# Nonpolar packing between a minibinder and EpsE

The site considered here on EpsE, a protein from Streptococcaceae, posed a problem of shape. It was made up largely of aliphatic and aromatic side chains, mostly on helices, with few polar groups to orient a partner. A 68-residue minibinder had to cover this uneven surface with its two helices. All structures and outcomes below came from computation, and none was checked by experiment.

Target sequence: MSSKKDQGPMFYKQKRYGKNGKIFYILKFRTMILNAEQYLELHPEVKAAYHANGNKLESDPRVTKIGSFIRQHSIDELPQFINVLKGDMALVGPRPILLFEGKEYGERLPYLLICKPGITGYWTTHGRSKVLFPQRADLELYYLQYHSTKNDMKLLVLTIAQSINGSNAY

Starting binder sequence: MKKKELKKKFQEVAKKYTKRILEVFSNWLNLSYEERPKRAKETAKEFLEIMEEFYKEIEEIFEEAENE

In silico complex, binder last:
Amino acid sequence: MSSKKDQGPMFYKQKRYGKNGKIFYILKFRTMILNAEQYLELHPEVKAAYHANGNKLESDPRVTKIGSFIRQHSIDELPQFINVLKGDMALVGPRPILLFEGKEYGERLPYLLICKPGITGYWTTHGRSKVLFPQRADLELYYLQYHSTKNDMKLLVLTIAQSINGSNAY
Amino acid sequence: MKKKELKKKFQEVAKKYTKRILEVFSNWLNLSYEERPKRAKETAKEFLEIMEEFYKEIEEIFEEAENE
Repeated sequence: MSSKKDQGPMFYKQKRYGKNGKIFYILKFRTMILNAEQYLELHPEVKAAYHANGNKLESDPRVTKIGSFIRQHSIDELPQFINVLKGDMALVGPRPILLFEGKEYGERLPYLLICKPGITGYWTTHGRSKVLFPQRADLELYYLQYHSTKNDMKLLVLTIAQSINGSNAY
Repeated sequence: MKKKELKKKFQEVAKKYTKRILEVFSNWLNLSYEERPKRAKETAKEFLEIMEEFYKEIEEIFEEAENE
């Protein structure tokens, strides 16, 4: 979004698993070039690195300059409050996963999906690029056993601090 | 514009819009459980307007930085 040539949509949406397996569209600010998904298909080495790195890239060539800054502060996720208003998400819960990530949970997927996914959660604040699949699945399922109002509040405070400081995993 | 100045301007804008967004969400949370679904669409429109303004201000900050 650094020039007038980039006139694409402000918002981006993508399918995710929700509570009880109901699919919903998560809402974000667009931080990437147009046709970012097509880019992966045209660059197999980048696509392979993306999947090997837990379905994310530290230096993603598809992310714009302003997009990188927005991501660093987690501003791109602010539109997800609309998902909370619609009832698809909660403030705190497991990170909503991509449909193809369901295989990482296998027969345990229904246990993950008992609760609404959250804008933030334990993996979001403590794991990110440091904890990839398959260990990420264990971490997310572990927190569901331990979640409480007190622990959820701690995660919310931590999320705000990380956003303000720009200290996220990207 | 210097890197420190860009970050300071962004933080000032972010604080402004965070306060507005939290106020809208807080007002919705203070509604009764019966009223929340009735006001959800109106609240979502309010969020969208605020988020669009925020994004435009961020773009302006970046355009200033690129022109210098």

Each mutant was made from, and compared with, the best design up to that point, called the reference. Substitutions always refer to the binder.

## The surface around target F29 and F69

The mutant combining K7F and Y55S was predicted to bind worse than the starting design. Binder F7 gained packing against target F69 and H73. However, Y55 had rested on target M10, F29 and I70, whereas serine only grazed M10. The uncovered nonpolar surface may have cost more than the new ring recovered.

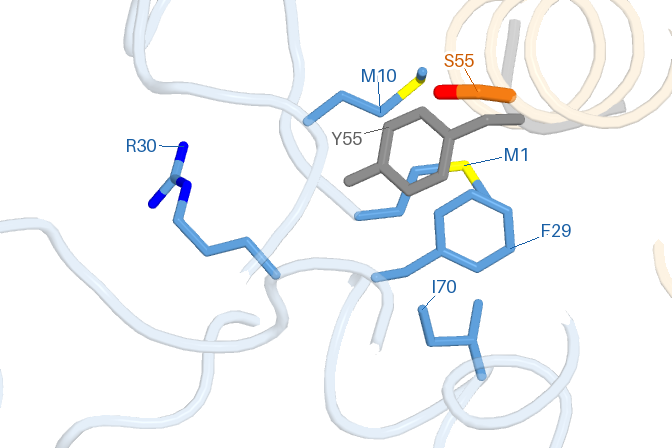
Y55S near target M10, F29 and I70, with the old side chain in gray, the new one in orange and target residues in blue. Throughout, dashed lines are the polar contacts of just the one model drawn; the text follows the consensus of the predictions, so the two can differ.

With W28E and F62T, predicted binding was greatly reduced, and no reliable complex emerged. Binder W28 had lain against target L85, and F62 against target K65, I66 and F69. Replacing both rings with smaller, polar groups probably weakened opposite ends of the interface at once.

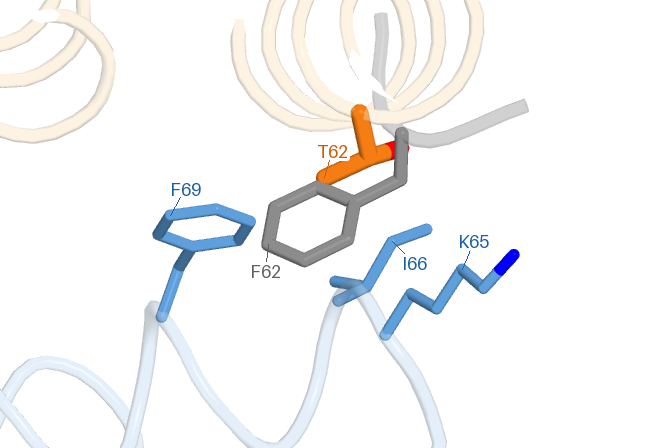
F62T beside target K65, I66 and F69.

A40M with M51D came out far behind in the prediction, with its binding geometry uncertain. Binder A40 had only brushed target L85, but M51 had sat among target F29, L78, P79 and I82. A carboxylate there would shed water without finding a compensating charge, making M51D the likelier cause.

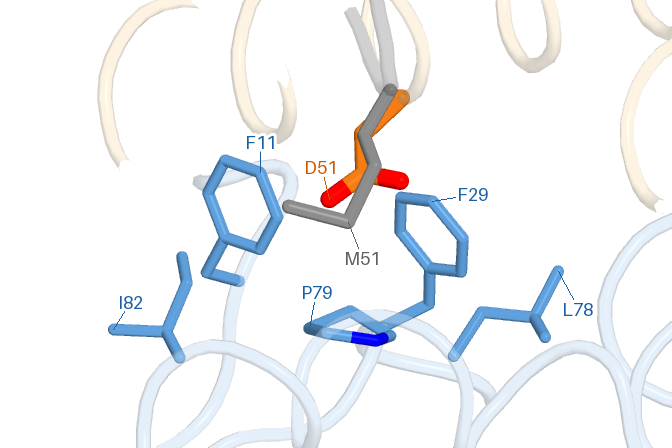
M51D among target F11, F29, L78, P79 and I82.

The F10Q and Y55T mutant was predicted to bind more weakly. Binder F10 had covered target F69, H73 and I75, of which glutamine retained only F69. Binder T55 touched target M1 and M10 but missed F29 and I70. The binder also shifted, and its M51 and F54 left target L78, suggesting that the disturbance spread.

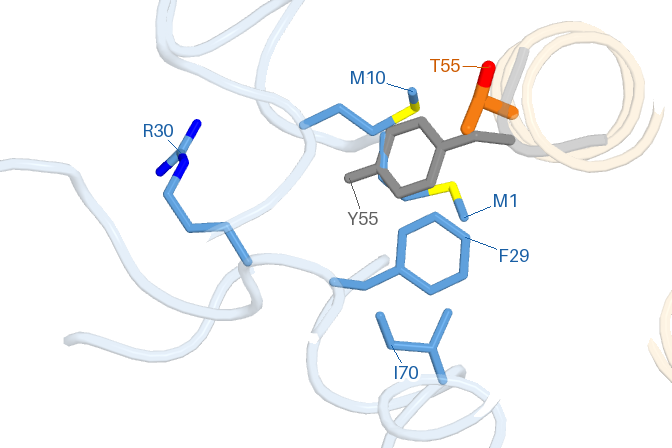
Y55T with target M10, F29 and I70.

Predicted binding was essentially unchanged by F10R and L48K. Binder R10 kept target F69 while losing H73 and I75, and K48 lay against target F11 as leucine had. The methylene groups of arginine and lysine may have supplied enough packing while their charged tips stayed in water.

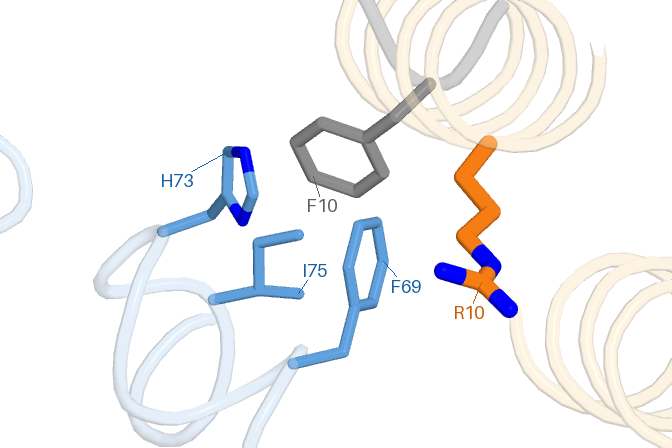
F10R beside target F69, H73 and I75.

Y55T, paired this time with F62W, came out behind in the prediction. Binder T55 reached target M1, M10 and F29 but again fell short of I70. Binder W62 kept target K65 and I66 yet lost F69, so the larger ring apparently did not fit as phenylalanine had.

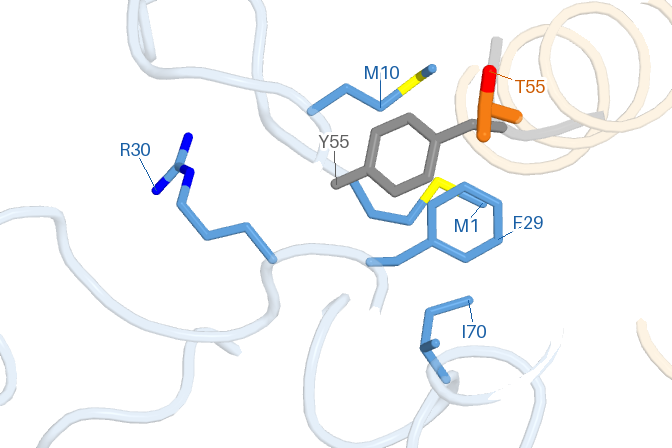
Y55T near target M1, M10, F29 and I70.

## The patch around target F81

Together, I21T and F25L were predicted to be harmful. Binder T21 still met target F81, though with a smaller, more polar side chain. Binder F25 had spanned target F81, V84, L85 and L91, while leucine reached only F81 and L91. New packing of binder L29 on target L91 apparently did not make up for the thinner coverage.

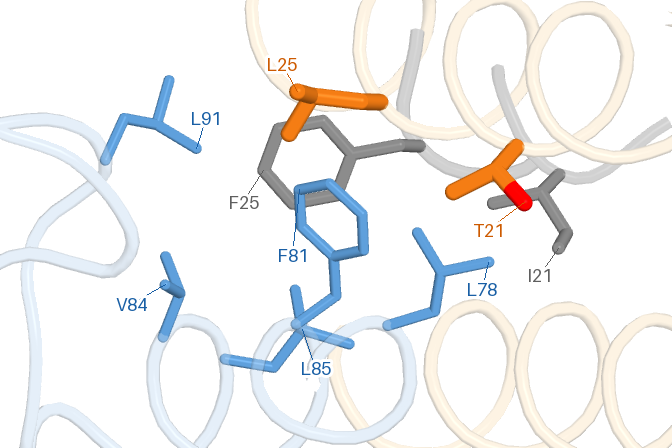
F25L and I21T facing target F81, V84, L85 and L91.

The mutant carrying F25Y and F47D was predicted to bind far worse and could not be placed reliably. Binder F25 and F47 had both pressed on target F81 and L85. Introducing a hydroxyl and a charge into this nonpolar cluster was probably costly, although their effects could not be separated.

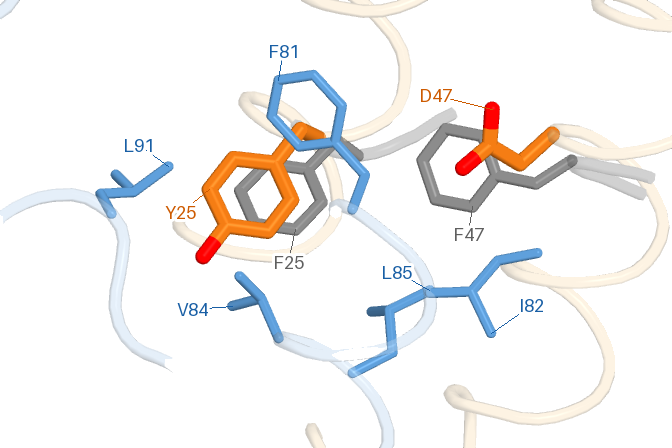
F25Y and F47D around target F81, I82 and L85.

## The groove and its rim at target I66

Predicted binding was reduced with F62D and E66Y, and the arrangement of the complex was left in doubt. Binder E66 had made no consistent contact, whereas F62 had covered target K65, I66 and F69. Aspartate might in principle pair with that lysine, but would be a poor partner for its nonpolar neighbours.

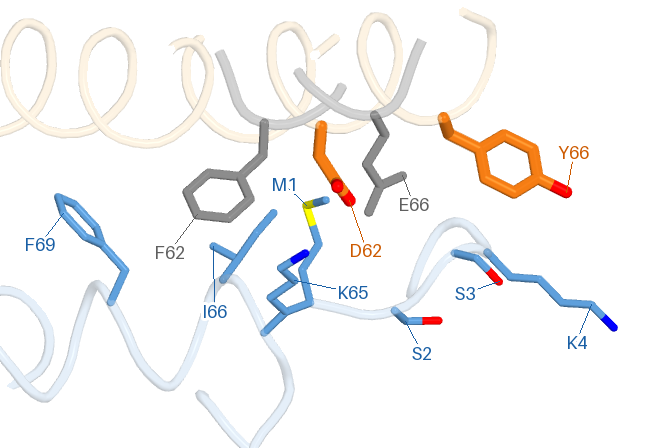
F62D and E66Y near target K65, I66 and F69.

The T18I and Y55M mutant was predicted to bind better and became the reference. Binder T18 had made no lasting contact, but isoleucine packed against target L78, plausibly filling a gap with nonpolar surface. Binder M55 kept target F29 and I70 and exchanged M10 for M1, suggesting that a long, flexible chain could stand in for the ring. Binder L22 also met target F81. Both substitutions were carried forward, their separate contributions unknown.

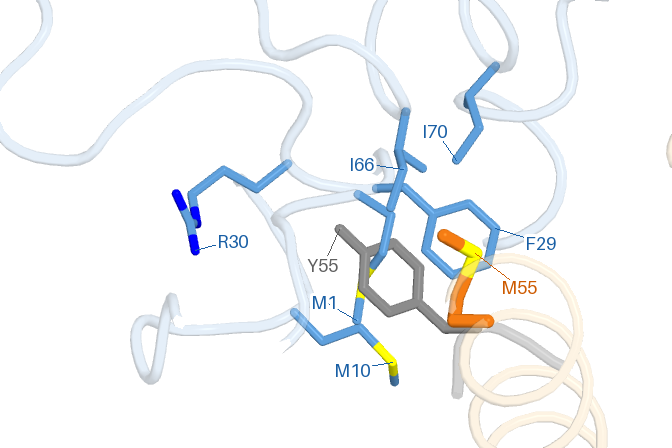
Y55M among target M1, M10, F29 and I70.

K15A and F62I were, as a pair, predicted to be harmful. Binder K15 had packed on target I164, which alanine scarcely reached, and a hydrogen bond from binder K7 to the backbone of target N165 disappeared. Binder I62 retained the reference's contacts with target I66 and F69, so the cost may have come from position 15 or from a looser fit at 62.

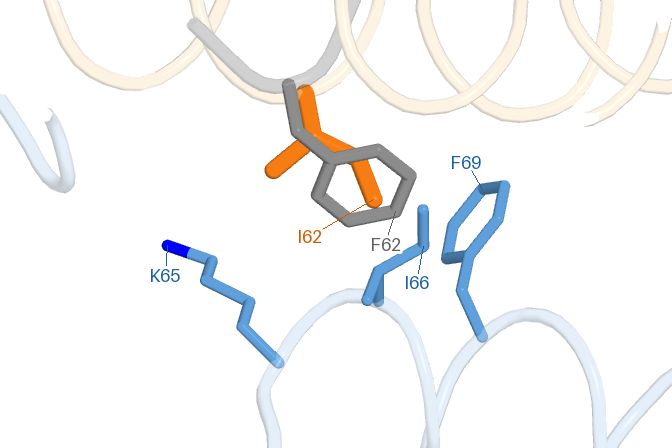
F62I next to target K65, I66 and F69.

With S26F and I58L, the binder was predicted to bind more tightly, and this mutant became the reference, retaining T18I and Y55M. Binder S26 had lacked a stable partner, whereas phenylalanine lay on target L91. Binder I58 had only skimmed target I66 in the previous reference, but leucine, branching farther from the backbone, packed on both I66 and I70. Binder I18 also reached target I75. Either substitution, or both, could have helped by burying more nonpolar surface.

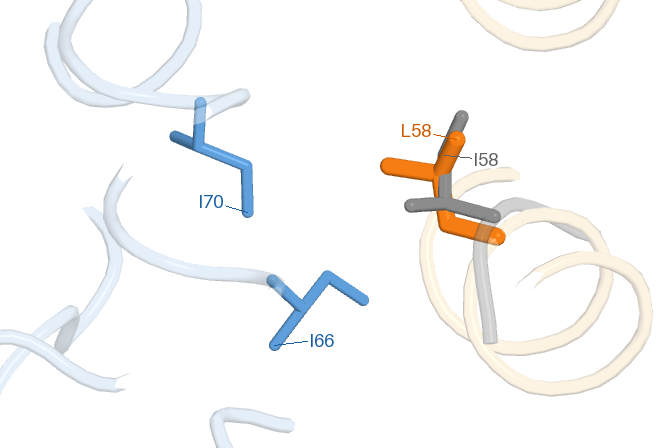
I58L beside target I66 and I70.

The combination of E23K and F62I came out behind in the prediction. Binder position 23 made no persistent contact with either side chain. Binder I62 kept target K65 but lost I66 and F69, and binder I18 left target I75. A new salt bridge between binder E66 and target K65 apparently did not repay the lost packing.

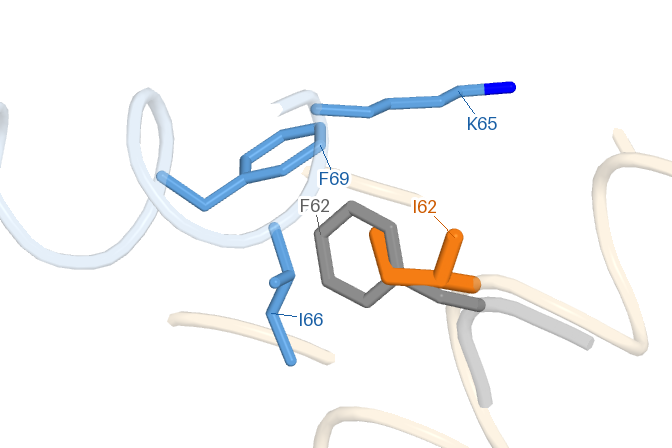
F62I with target K65, I66 and F69.

## The central contacts near target L78 and F81

L22F with F62I was predicted to bind much more weakly. Binder F22 kept target F81 and added L156 and I160, but I62 held only target I66. Binder F10 lost target I70 and H73, and binder I18 lost target I75. The bulkier residue at 22 may have displaced helix 1, and a salt bridge from binder E63 to target K4 offered no evident rescue.

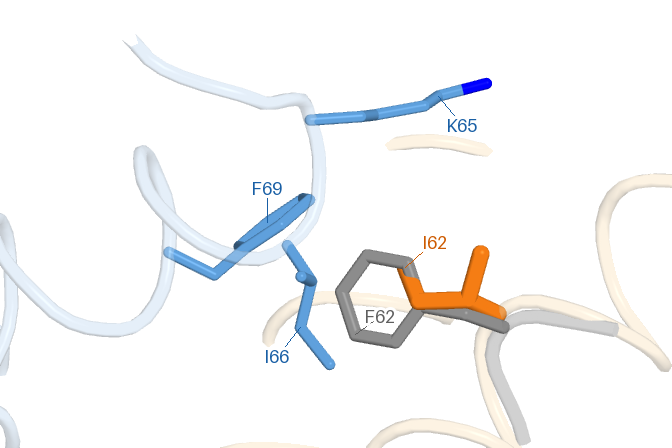
F62I alongside target K65, I66 and F69.

For M51I and F62V, predicted binding was sharply reduced, with no dependable model of the complex. Binder M51 had extended among target F11, F29, P79 and I82, while F62 had covered target K65, I66 and F69. Both replacements were nonpolar but shorter and β-branched, suggesting that reach and shape mattered as well as hydrophobicity.

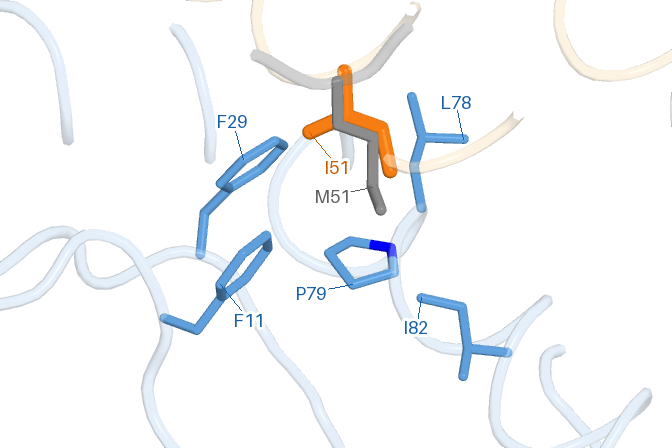
M51I among target F11, F29, P79 and I82.

The L22A and A40P mutant came out far behind in the prediction. Alanine gave up the packing of binder L22 on target F81, and binder I18 lost target I75 and L78. Binder P40 remained marginal to target L85, so the contacts said little about its role, although proline could have distorted helix 2.

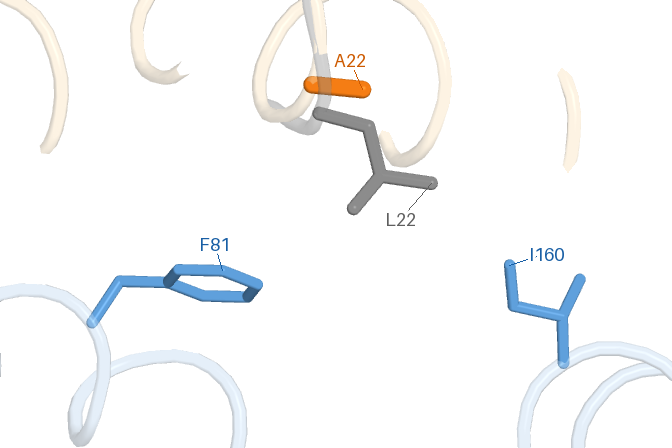
L22A near target F81 and I160.

## The interface as a whole

The best design carried T18I, S26F, Y55M and I58L. It was predicted to bind far better than the starting design, and its interface was modelled with confidence.

Final binder sequence: MKKKELKKKFQEVAKKYIKRILEVFFNWLNLSYEERPKRAKETAKEFLEIMEEFMKELEEIFEEAENE

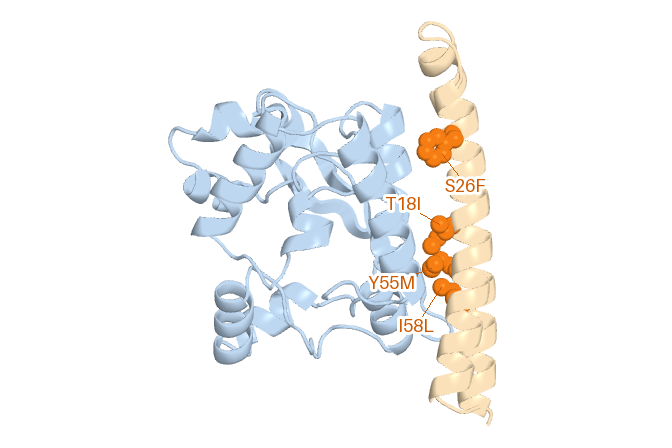
The whole final complex, with the target in pale blue, the binder in pale orange and side chains that differ from the start as orange spheres.

Because substitutions came in pairs, preferences at individual positions remained inferences. The predictions favored continuous nonpolar coverage, with binder F25, W28 and F47 over the patch of target F81, V84, L85 and L91, and a long, unbranched M51 near target F29, P79 and I82. They favored isoleucine at binder 18 against target I75 and L78, leucine at 22 against target F81, and phenylalanine at 26 against target L91. Binder 55 appeared to need a side chain long enough to reach target I70, with methionine there and leucine at 58 in the best design. At binder 62, phenylalanine was preferred, since every mutant replacing it fell behind.

The predictions disfavored aspartate at binder 47, 51 or 62, short polar residues at 55, and shortened side chains at established contacts. Extra bulk at 22 or 62 and proline at 40 also appeared only in mutants with weaker predicted binding. Long, positively charged side chains were tolerated at binder 10 and 48, but the predictions chiefly favored nonpolar side chains of the right length and shape.